# Designing a minibinder for very short patch repair endonuclease

The surface covered by this binder is a largely helical face of bacterial very short patch repair endonuclease, a DNA repair enzyme. The binder is a 78-residue miniprotein with two helices joined by a loop.

Target sequence: MRHVPSEQKSRMMSWVRTKGTAPELALRSALHSAGIRFRLHRKDLPGKPDIVLPKYNSVIFVHGCFWHHHEGCIKSRMPKTNIEFWQDKIAANIKRDKSNQDDLEKMGWQVLVVWECDIKKNVQEVANQITLTLAKLQS

Starting binder: NEEIEYLIDYAKVLIEYAEEQIEQMQEFMEELKENENIDDEVREMLIDELKENIDDFRVRLKFLKKYLKELEEELKNQ

A model of the two together, with the target as the first chain:
């Protein structure tokens, strides 16, 4: 009586990182308020960074804490069931993140990673830290 | 049985994530309406994008809840 999943399984399993999440939009708003010019969604860059800062040769990834395993974060805890499945899923994401970061750095980009939990806690502090980092690169 | 259980667990994780995103987007929309430090054009653009993303998550949420119910029934019948 077991049904082989088809279109529904494929659709669910292919659910890729969603662009325009609440943390991403909040950070974009805070950066805009700080006077930072940026571009969005450069499909031609490894990993398709959420925010691209050409003036600073920098890109920003806004990482979901669970999907990208934010070490030490309560939101990155693994489900207690199906542990091997989840470990494999998360490990593949971490490997892809590292590969994308390496590729971007070889192309001359600085890669900044910000976590959604940090944005939710204090988006202005995250934006301030980004601004300070970018100011160092300008000098 | 193992595949169905994995799919159930995966669907539950995605449902929780989608519900959290909708809630956060709604809260952010309320903040934008009261933010005096943002241009009206930028505020309107962000609100429109939030509305589109909420609708997308709602469509995904409806699909996931329906699929989860089907998976749970399939597991029960084994």
């Amino acid at each position: 009586m077991r049904h082989v999943p088809s279109e529904q399984k494929s659709r669910m399993m292919s659910w890729v990182r969603t662009k325009g999440t609440a943390p991403e939009l909040a950070l974009r708003s805070a950066l805009h308020s700080a006077g930072i010019r940026f571009r969005l969604h450069r499909k031609d860059l490894p990993g398709k960074p959420d925010i691209v800062l050409p003036k600073y040769n920098s890109v920003i990834f806004v990482h979901g804490c669970f999907w990208h395993h934010h070490e030490g974060c309560i939101k990155s805890r693994m489900p207690k069931t199906n542990i091997e499945f989840w470990q494999d899923k998360i490990a593949a994401n971490i490997k892809r993140d590292k590969s994308n970061q390496d590729d971007l750095e070889k192309m001359g980009w600085q890669v900044l990673v910000v976590w959604e939990c940090d944005i939710k806690k204090n988006v202005q502090e995250v934006a301030n830290q980004i601004t300070l980092t970018l100011a160092k690169l300008q000098s | 049985n193992e595949e169905i259980e994995y799919l159930i667990d995966y669907a539950k994780v995605l449902i929780e994530y989608a519900e959290e995103q909708i809630e956060q987007m709604q809260e952010f929309m309320e903040e934008l309406k009261e933010n005096e430090n943002i241009d009206d054009e930028v505020r309107e653009m962000l609100i429109d994008e939030l509305k589109e993303n909420i609708d997308d998550f709602r469509v995904r949420l409806k699909f996931l809840k329906k699929y989860l119910k089907e998976l749970e029934e399939e597991l029960k019948n084994q």

At one end of the site, the target's Met12, Met13, Trp15, Trp67, Phe85 and Trp86 form a hydrophobic patch bordered by polar residues. At the other, a target helix presents Leu25, Arg28, Ser29 and His32.

All structures and binding outcomes here are predictions from modeled complexes, not measurements. Each variant is built from and compared with the reference, the best design up to that point.

## 1. Positions 5 and 17

Changing glutamate 5 to asparagine and tyrosine 17 to valine is predicted to be neutral. In the binder's first helix, either residue at position 5 only grazes the target's Asn82. Tyr17 lightly touches the target's Thr21, Trp67 and Glu116, while the smaller valine reaches only Trp67. Apparently neither position contributes much in this design.

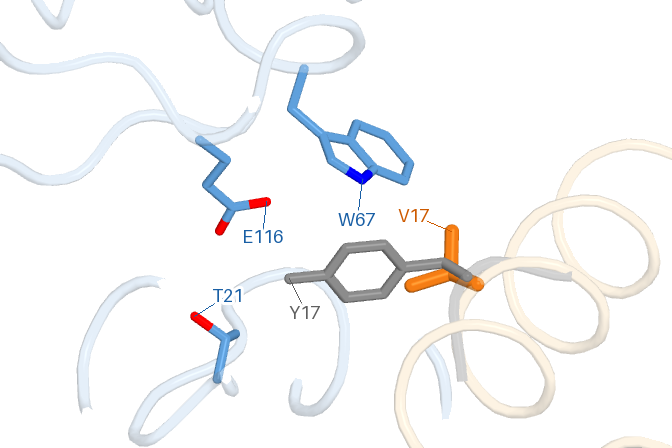
Binder tyrosine 17 (gray) to valine (orange), with the target's Thr21, Trp67 and Glu116 in blue. Throughout, dashed lines are the polar contacts of just the one model drawn; the text follows the consensus of the predictions, so the two can differ.

## 2. Positions 32 and 63

With leucine 32 to phenylalanine and phenylalanine 63 to histidine, the variant ranks lower. It cannot be placed reliably on the target. In the reference, the binder's Leu32 just brushes target Ser29, while Phe63, in the second helix, lies against target Gln8, Arg11 and Met12. A more polar ring may suit that spot poorly, but added bulk at position 32 could also be responsible.

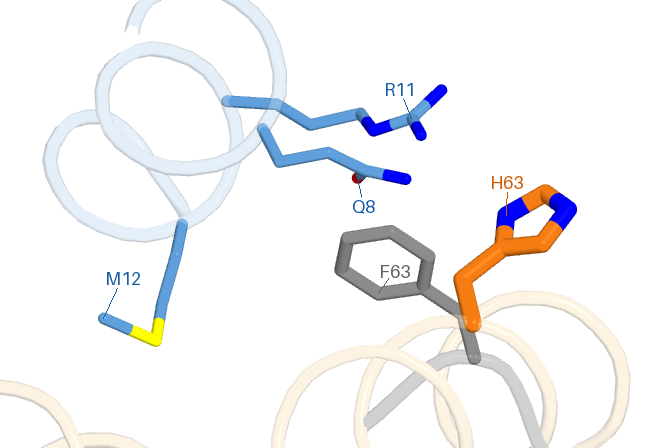
Binder phenylalanine 63 to histidine, with target Gln8, Arg11 and Met12.

## 3. Positions 9 and 67

Aspartate 9 to phenylalanine, paired with tyrosine 67 to aspartate, leaves predicted binding about level. The binder's Phe9 gives up hydrogen bonds to target Asn82 and Trp86 but rests on Pro79 and Trp86. Its Asp67 loses contact with target Lys9 and forms a salt bridge with Arg11. These gains and losses may offset one another.

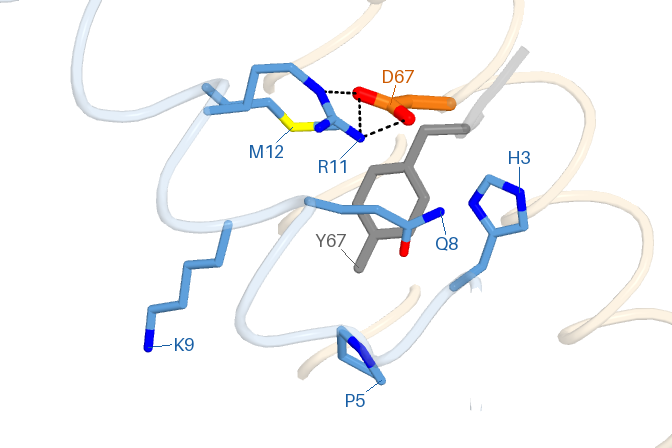
Binder tyrosine 67 to aspartate, with target Gln8, Lys9, Arg11 and Met12.

## 4. Position 10

On its own, tyrosine 10 to methionine is expected to hurt. The binder's Tyr10 sits amid the target's Met12, Met13, Trp67, Phe85, Trp86 and Lys89, and the variant yields no trustworthy binding arrangement. In this design, the broad ring may be needed to settle the first helix on the patch.

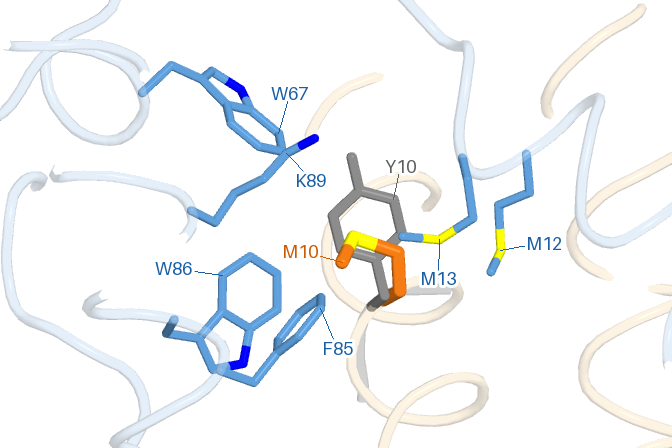
Binder tyrosine 10 to methionine, overlaid on the reference pose, with target Met12, Trp67, Phe85 and Trp86.

## 5. Positions 38 and 46

Predicted binding is much stronger with isoleucine 38 to leucine and leucine 46 to tyrosine. Both original residues hardly reach the target. Now Leu38, in the binder's loop, meets target Ser33. Tyr46, in the second helix, lies along target Arg28, Ser29 and His32, hydrogen bonding to His32 and the Arg28 backbone. A large ring with a polar tip plausibly suits this polar stretch, though the substitutions are not separated here. Both carry forward into the new reference.

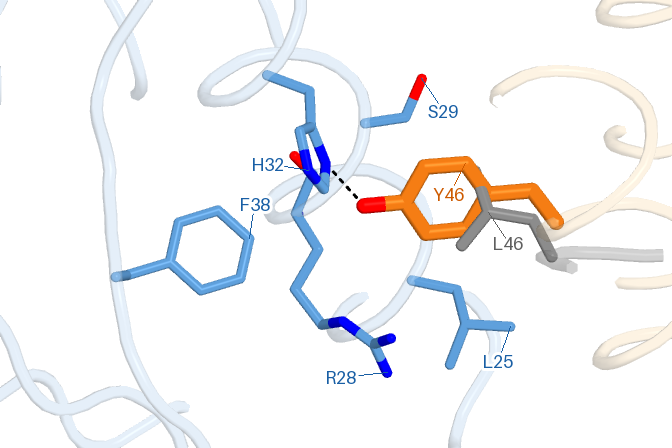
Binder leucine 46 to tyrosine, with target Leu25, Arg28, Ser29 and His32.

## 6. Positions 3 and 78

Glutamate 3 to tryptophan plus glutamine 78 to glutamate neither helps nor hurts in the prediction. The binder loses its salt bridge from Glu3 to target Lys9, which tryptophan only skims, while its terminal Glu78 finds target Arg2. The contacts may compensate, or both may matter little.

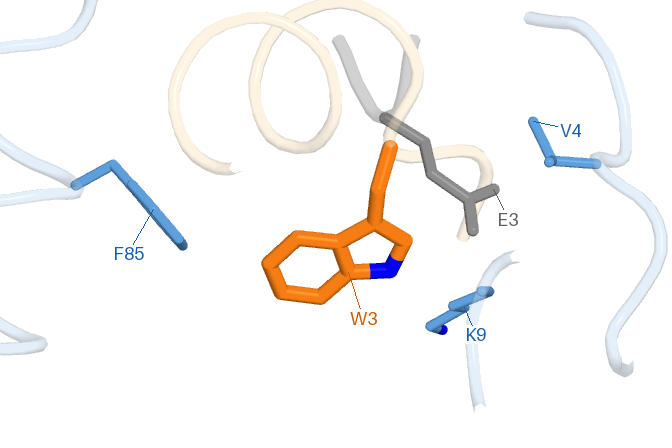
Binder glutamate 3 to tryptophan, with target Val4, Lys9 and Phe85.

## 7. Position 67

Tyrosine 67 to phenylalanine is predicted to be neutral. The binder's ring stays against target Gln8, Lys9 and Met12 and adds Val4, suggesting that the hydroxyl is dispensable.

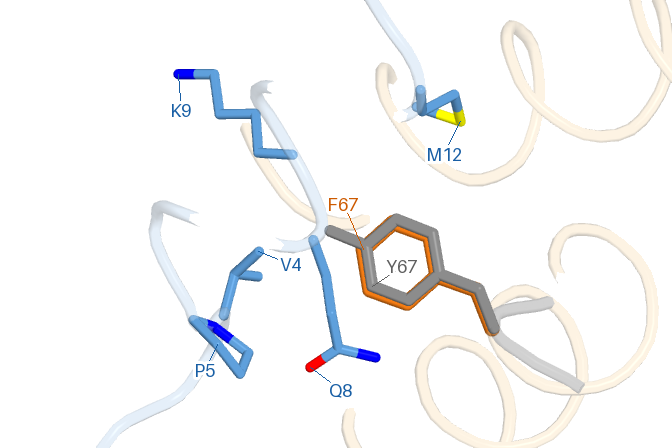
Binder tyrosine 67 to phenylalanine, with target Val4, Gln8, Lys9 and Met12.

## 8. Positions 9 and 49

The variant carrying aspartate 9 to tyrosine and glutamate 49 to asparagine ranks far lower. Its placement is uncertain. The substitutions remove the binder's Asp9 carboxylate, which hydrogen bonds to target Thr81, Asn82 and Trp86, and the Glu49 salt bridge to target Arg28. Since variant 3 tolerates a ring at position 9, suspicion leans toward the lost salt bridge, without proof.

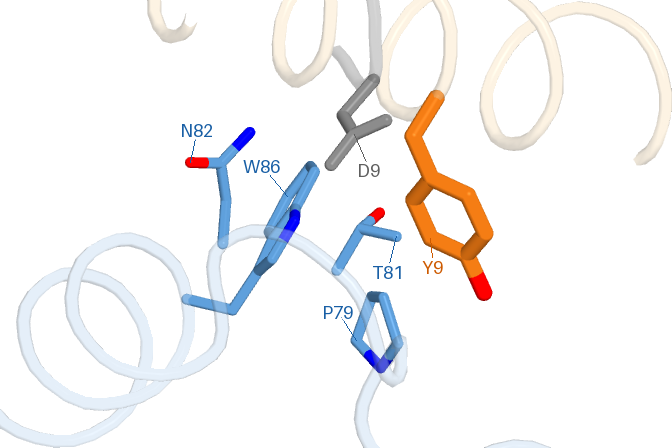
Binder aspartate 9 to tyrosine, with target Pro79, Thr81, Asn82 and Trp86.

## 9. Positions 10 and 70

Together, tyrosine 10 to methionine and glutamate 70 to methionine are predicted to be beneficial. The binder's Met10 gives up target Phe85 and Lys89 but keeps Met12, Met13, Val16, Trp67 and Trp86, hydrophobic neighbors suited to a flexible nonpolar chain. Met70 replaces a hydrogen bond to target Gln8 with packing.

The same substitution at position 10 ranks lower in variant 4. Perhaps Leu38 and Tyr46 now steady the binder, or Met70 supplies the gain. This variant becomes the reference, with both methionines.

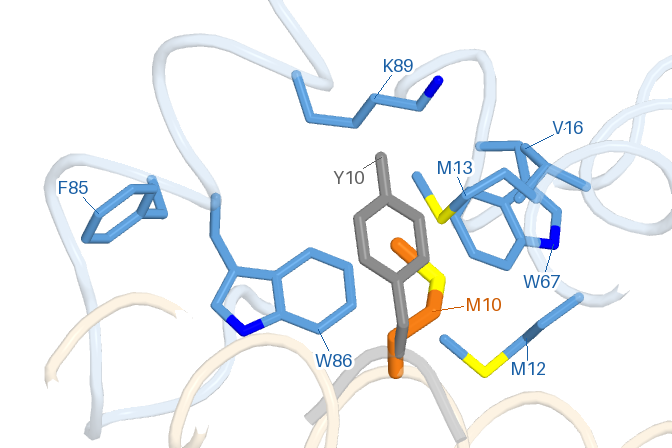
Binder tyrosine 10 to methionine, with target Met12, Met13, Val16, Trp67 and Trp86.

## 10. Position 5

Glutamate 5 to arginine ranks alongside the reference. This binder position hydrogen bonds to target Asn82 through the backbone, which probably explains why reversing the charge matters so little.

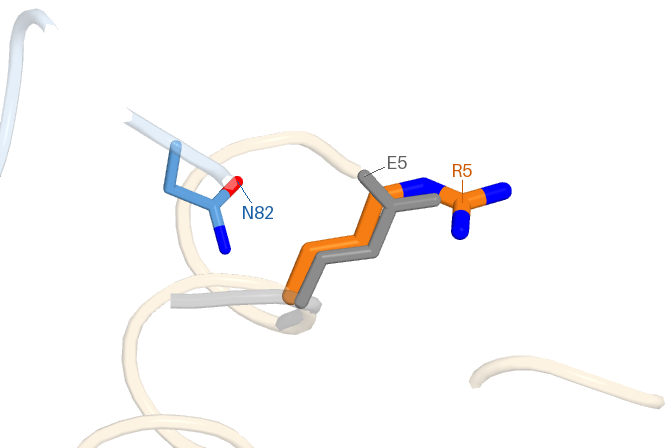
Binder glutamate 5 to arginine, with target Asn82.

## 11. Positions 25 and 46

Methionine 25 to phenylalanine with tyrosine 46 to arginine is predicted to be strongly deleterious. No dependable complex emerges. Phenylalanine might crowd target Thr21 and Ala22, where the binder's Met25 rests. Arginine removes the Tyr46 ring and could put positive charge beside target Arg28. Either could explain the drop.

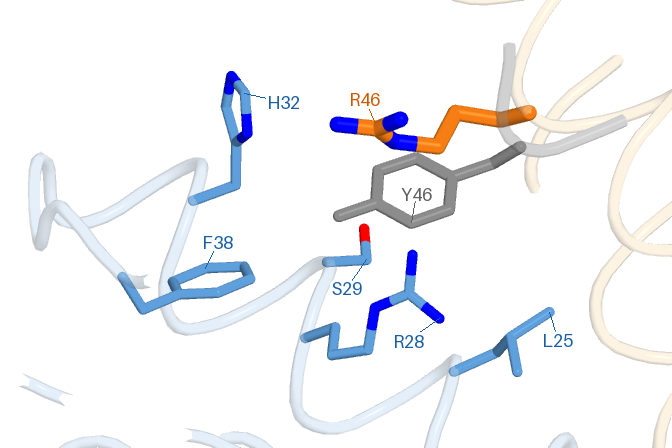
Binder tyrosine 46 to arginine, overlaid on the reference pose, with target Arg28, Ser29 and His32.

## 12. Positions 46 and 74

Predicted binding is weaker after tyrosine 46 to phenylalanine and glutamate 74 to methionine. The binder's Phe46 still covers target Arg28 and Ser29 but cannot hydrogen bond to the Arg28 backbone. Met74, late in the second helix, trades a salt bridge with target Arg2 for contact with Val4. Each substitution thus removes a polar interaction.

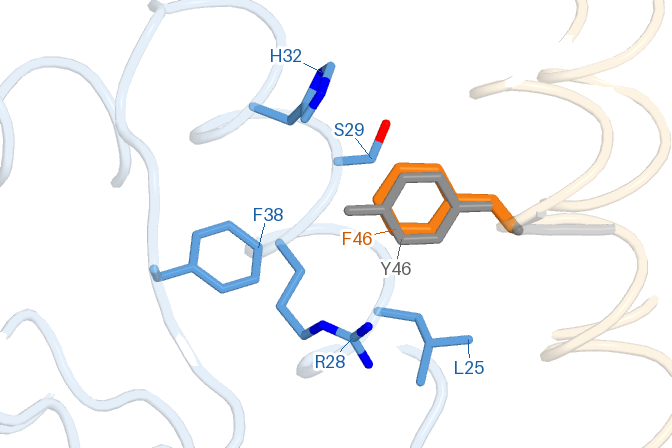
Binder tyrosine 46 to phenylalanine, with target Arg28, Ser29 and His32.

## 13. Positions 10 and 49

Methionine 10 to valine, combined with glutamate 49 to aspartate, is expected to hurt. The binder's Val10 no longer reaches target Met13 or Val16. Asp49 keeps the salt bridge to target Arg28 but loses Leu25. Both side chains are shorter, so reach probably matters at one position or both.

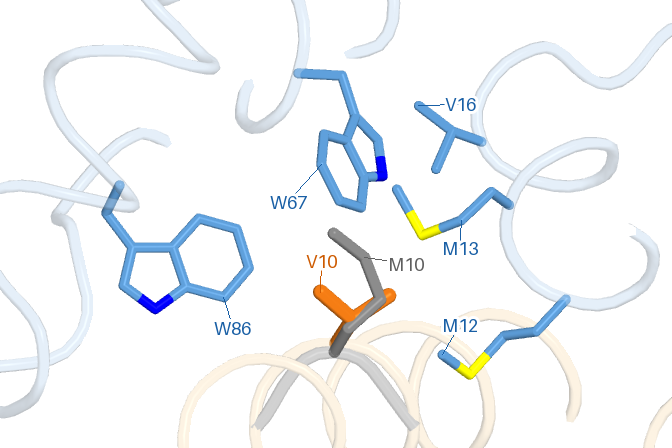
Binder methionine 10 to valine, with target Met12, Met13, Val16, Trp67 and Trp86.

## 14. Position 74

Alone, glutamate 74 to methionine makes little predicted difference. The binder's Met74 lies against target Arg2 and Val4 without the salt bridge. This points to the missing Tyr46 hydroxyl as the likely cause of the decline in variant 12.

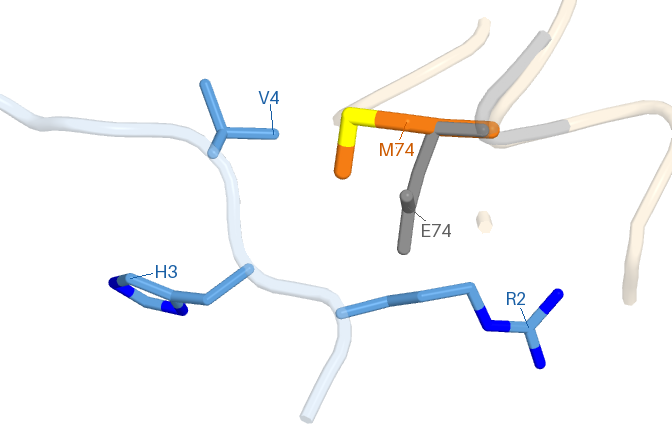
Binder glutamate 74 to methionine, with target Arg2, His3 and Val4.

## 15. Position 50

Leucine 50 to serine is expected to help. In the binder's second helix, Leu50 presses against target Leu25, which serine scarcely reaches, so local contacts do not explain the gain. Elsewhere, the binder's Tyr17 and Phe57 gain contact with target Thr18, and Phe28 with target Ser29. A smaller side chain may let the helices settle differently. Ser50 joins the reference.

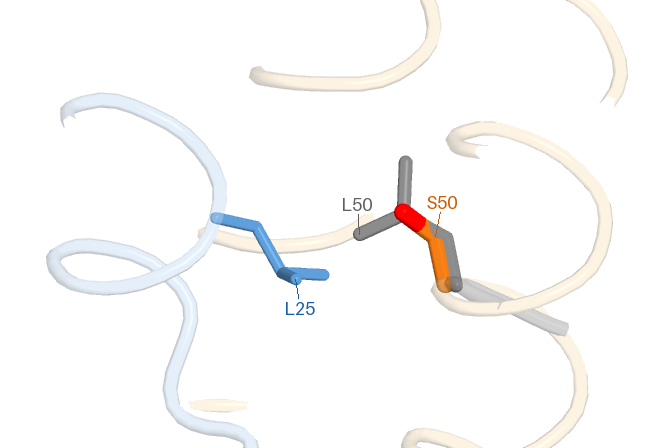
Binder leucine 50 to serine, with target Leu25.

## 16. Positions 42 and 67

With valine 42 to alanine and tyrosine 67 to phenylalanine, the ranking holds about steady. The binder's Ala42 nearly loses touch with target His32, while Phe67 again adds target Val4. Given the neutral prediction for variant 7, the valine contact seems minor.

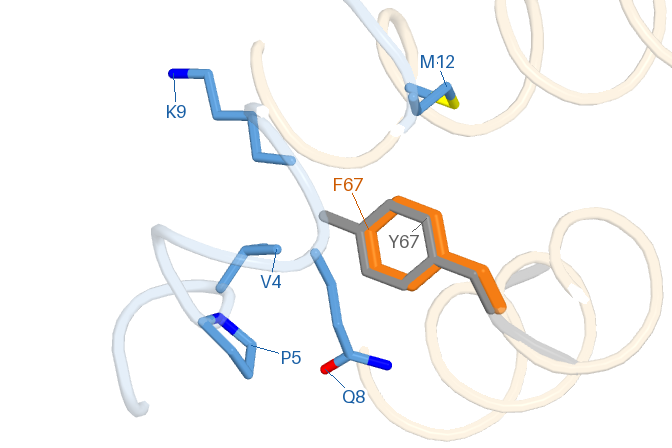
Binder tyrosine 67 to phenylalanine, with target Val4, Gln8, Lys9 and Met12.

## The final design

Variant 15 is the best overall, ranking far above the start with a confidently predicted interface. It carries the substituted residues Met10, Leu38, Tyr46, Ser50 and Met70.

Final binder: NEEIEYLIDMAKVLIEYAEEQIEQMQEFMEELKENENLDDEVREMYIDESKENIDDFRVRLKFLKKYLKMLEEELKNQ

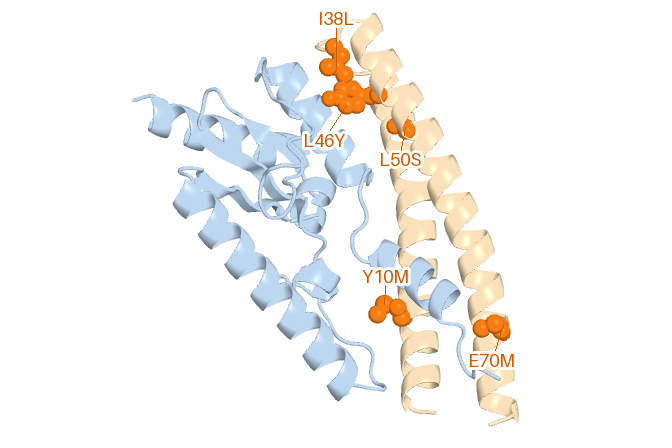
The final complex, with the target in pale blue, the binder in pale orange and substituted side chains as orange spheres.

## What this target wants

The predictions favor a binder that holds both ends of the site. On the hydrophobic patch, they favor a long nonpolar side chain at binder position 10, with methionine succeeding in the company of Leu38, Tyr46 and Met70. The binder's Tyr6, Val13, Leu14, Phe63 and Leu64 cover more of this patch, while Asp9 hydrogen bonds at its rim.

At the other end, they favor binder Tyr46, whose hydroxyl appears to matter, and Glu49, which reaches both target Leu25 and Arg28. Serine is preferred to leucine at binder position 50, whereas positions 5, 67 and 74 tolerate the changes tried.

The models argue against replacing Tyr46, shortening positions 10 and 49, or removing the charge at 49. Phenylalanine at 25 or 32 and histidine at 63 also warrant caution, though all these warnings come from paired substitutions.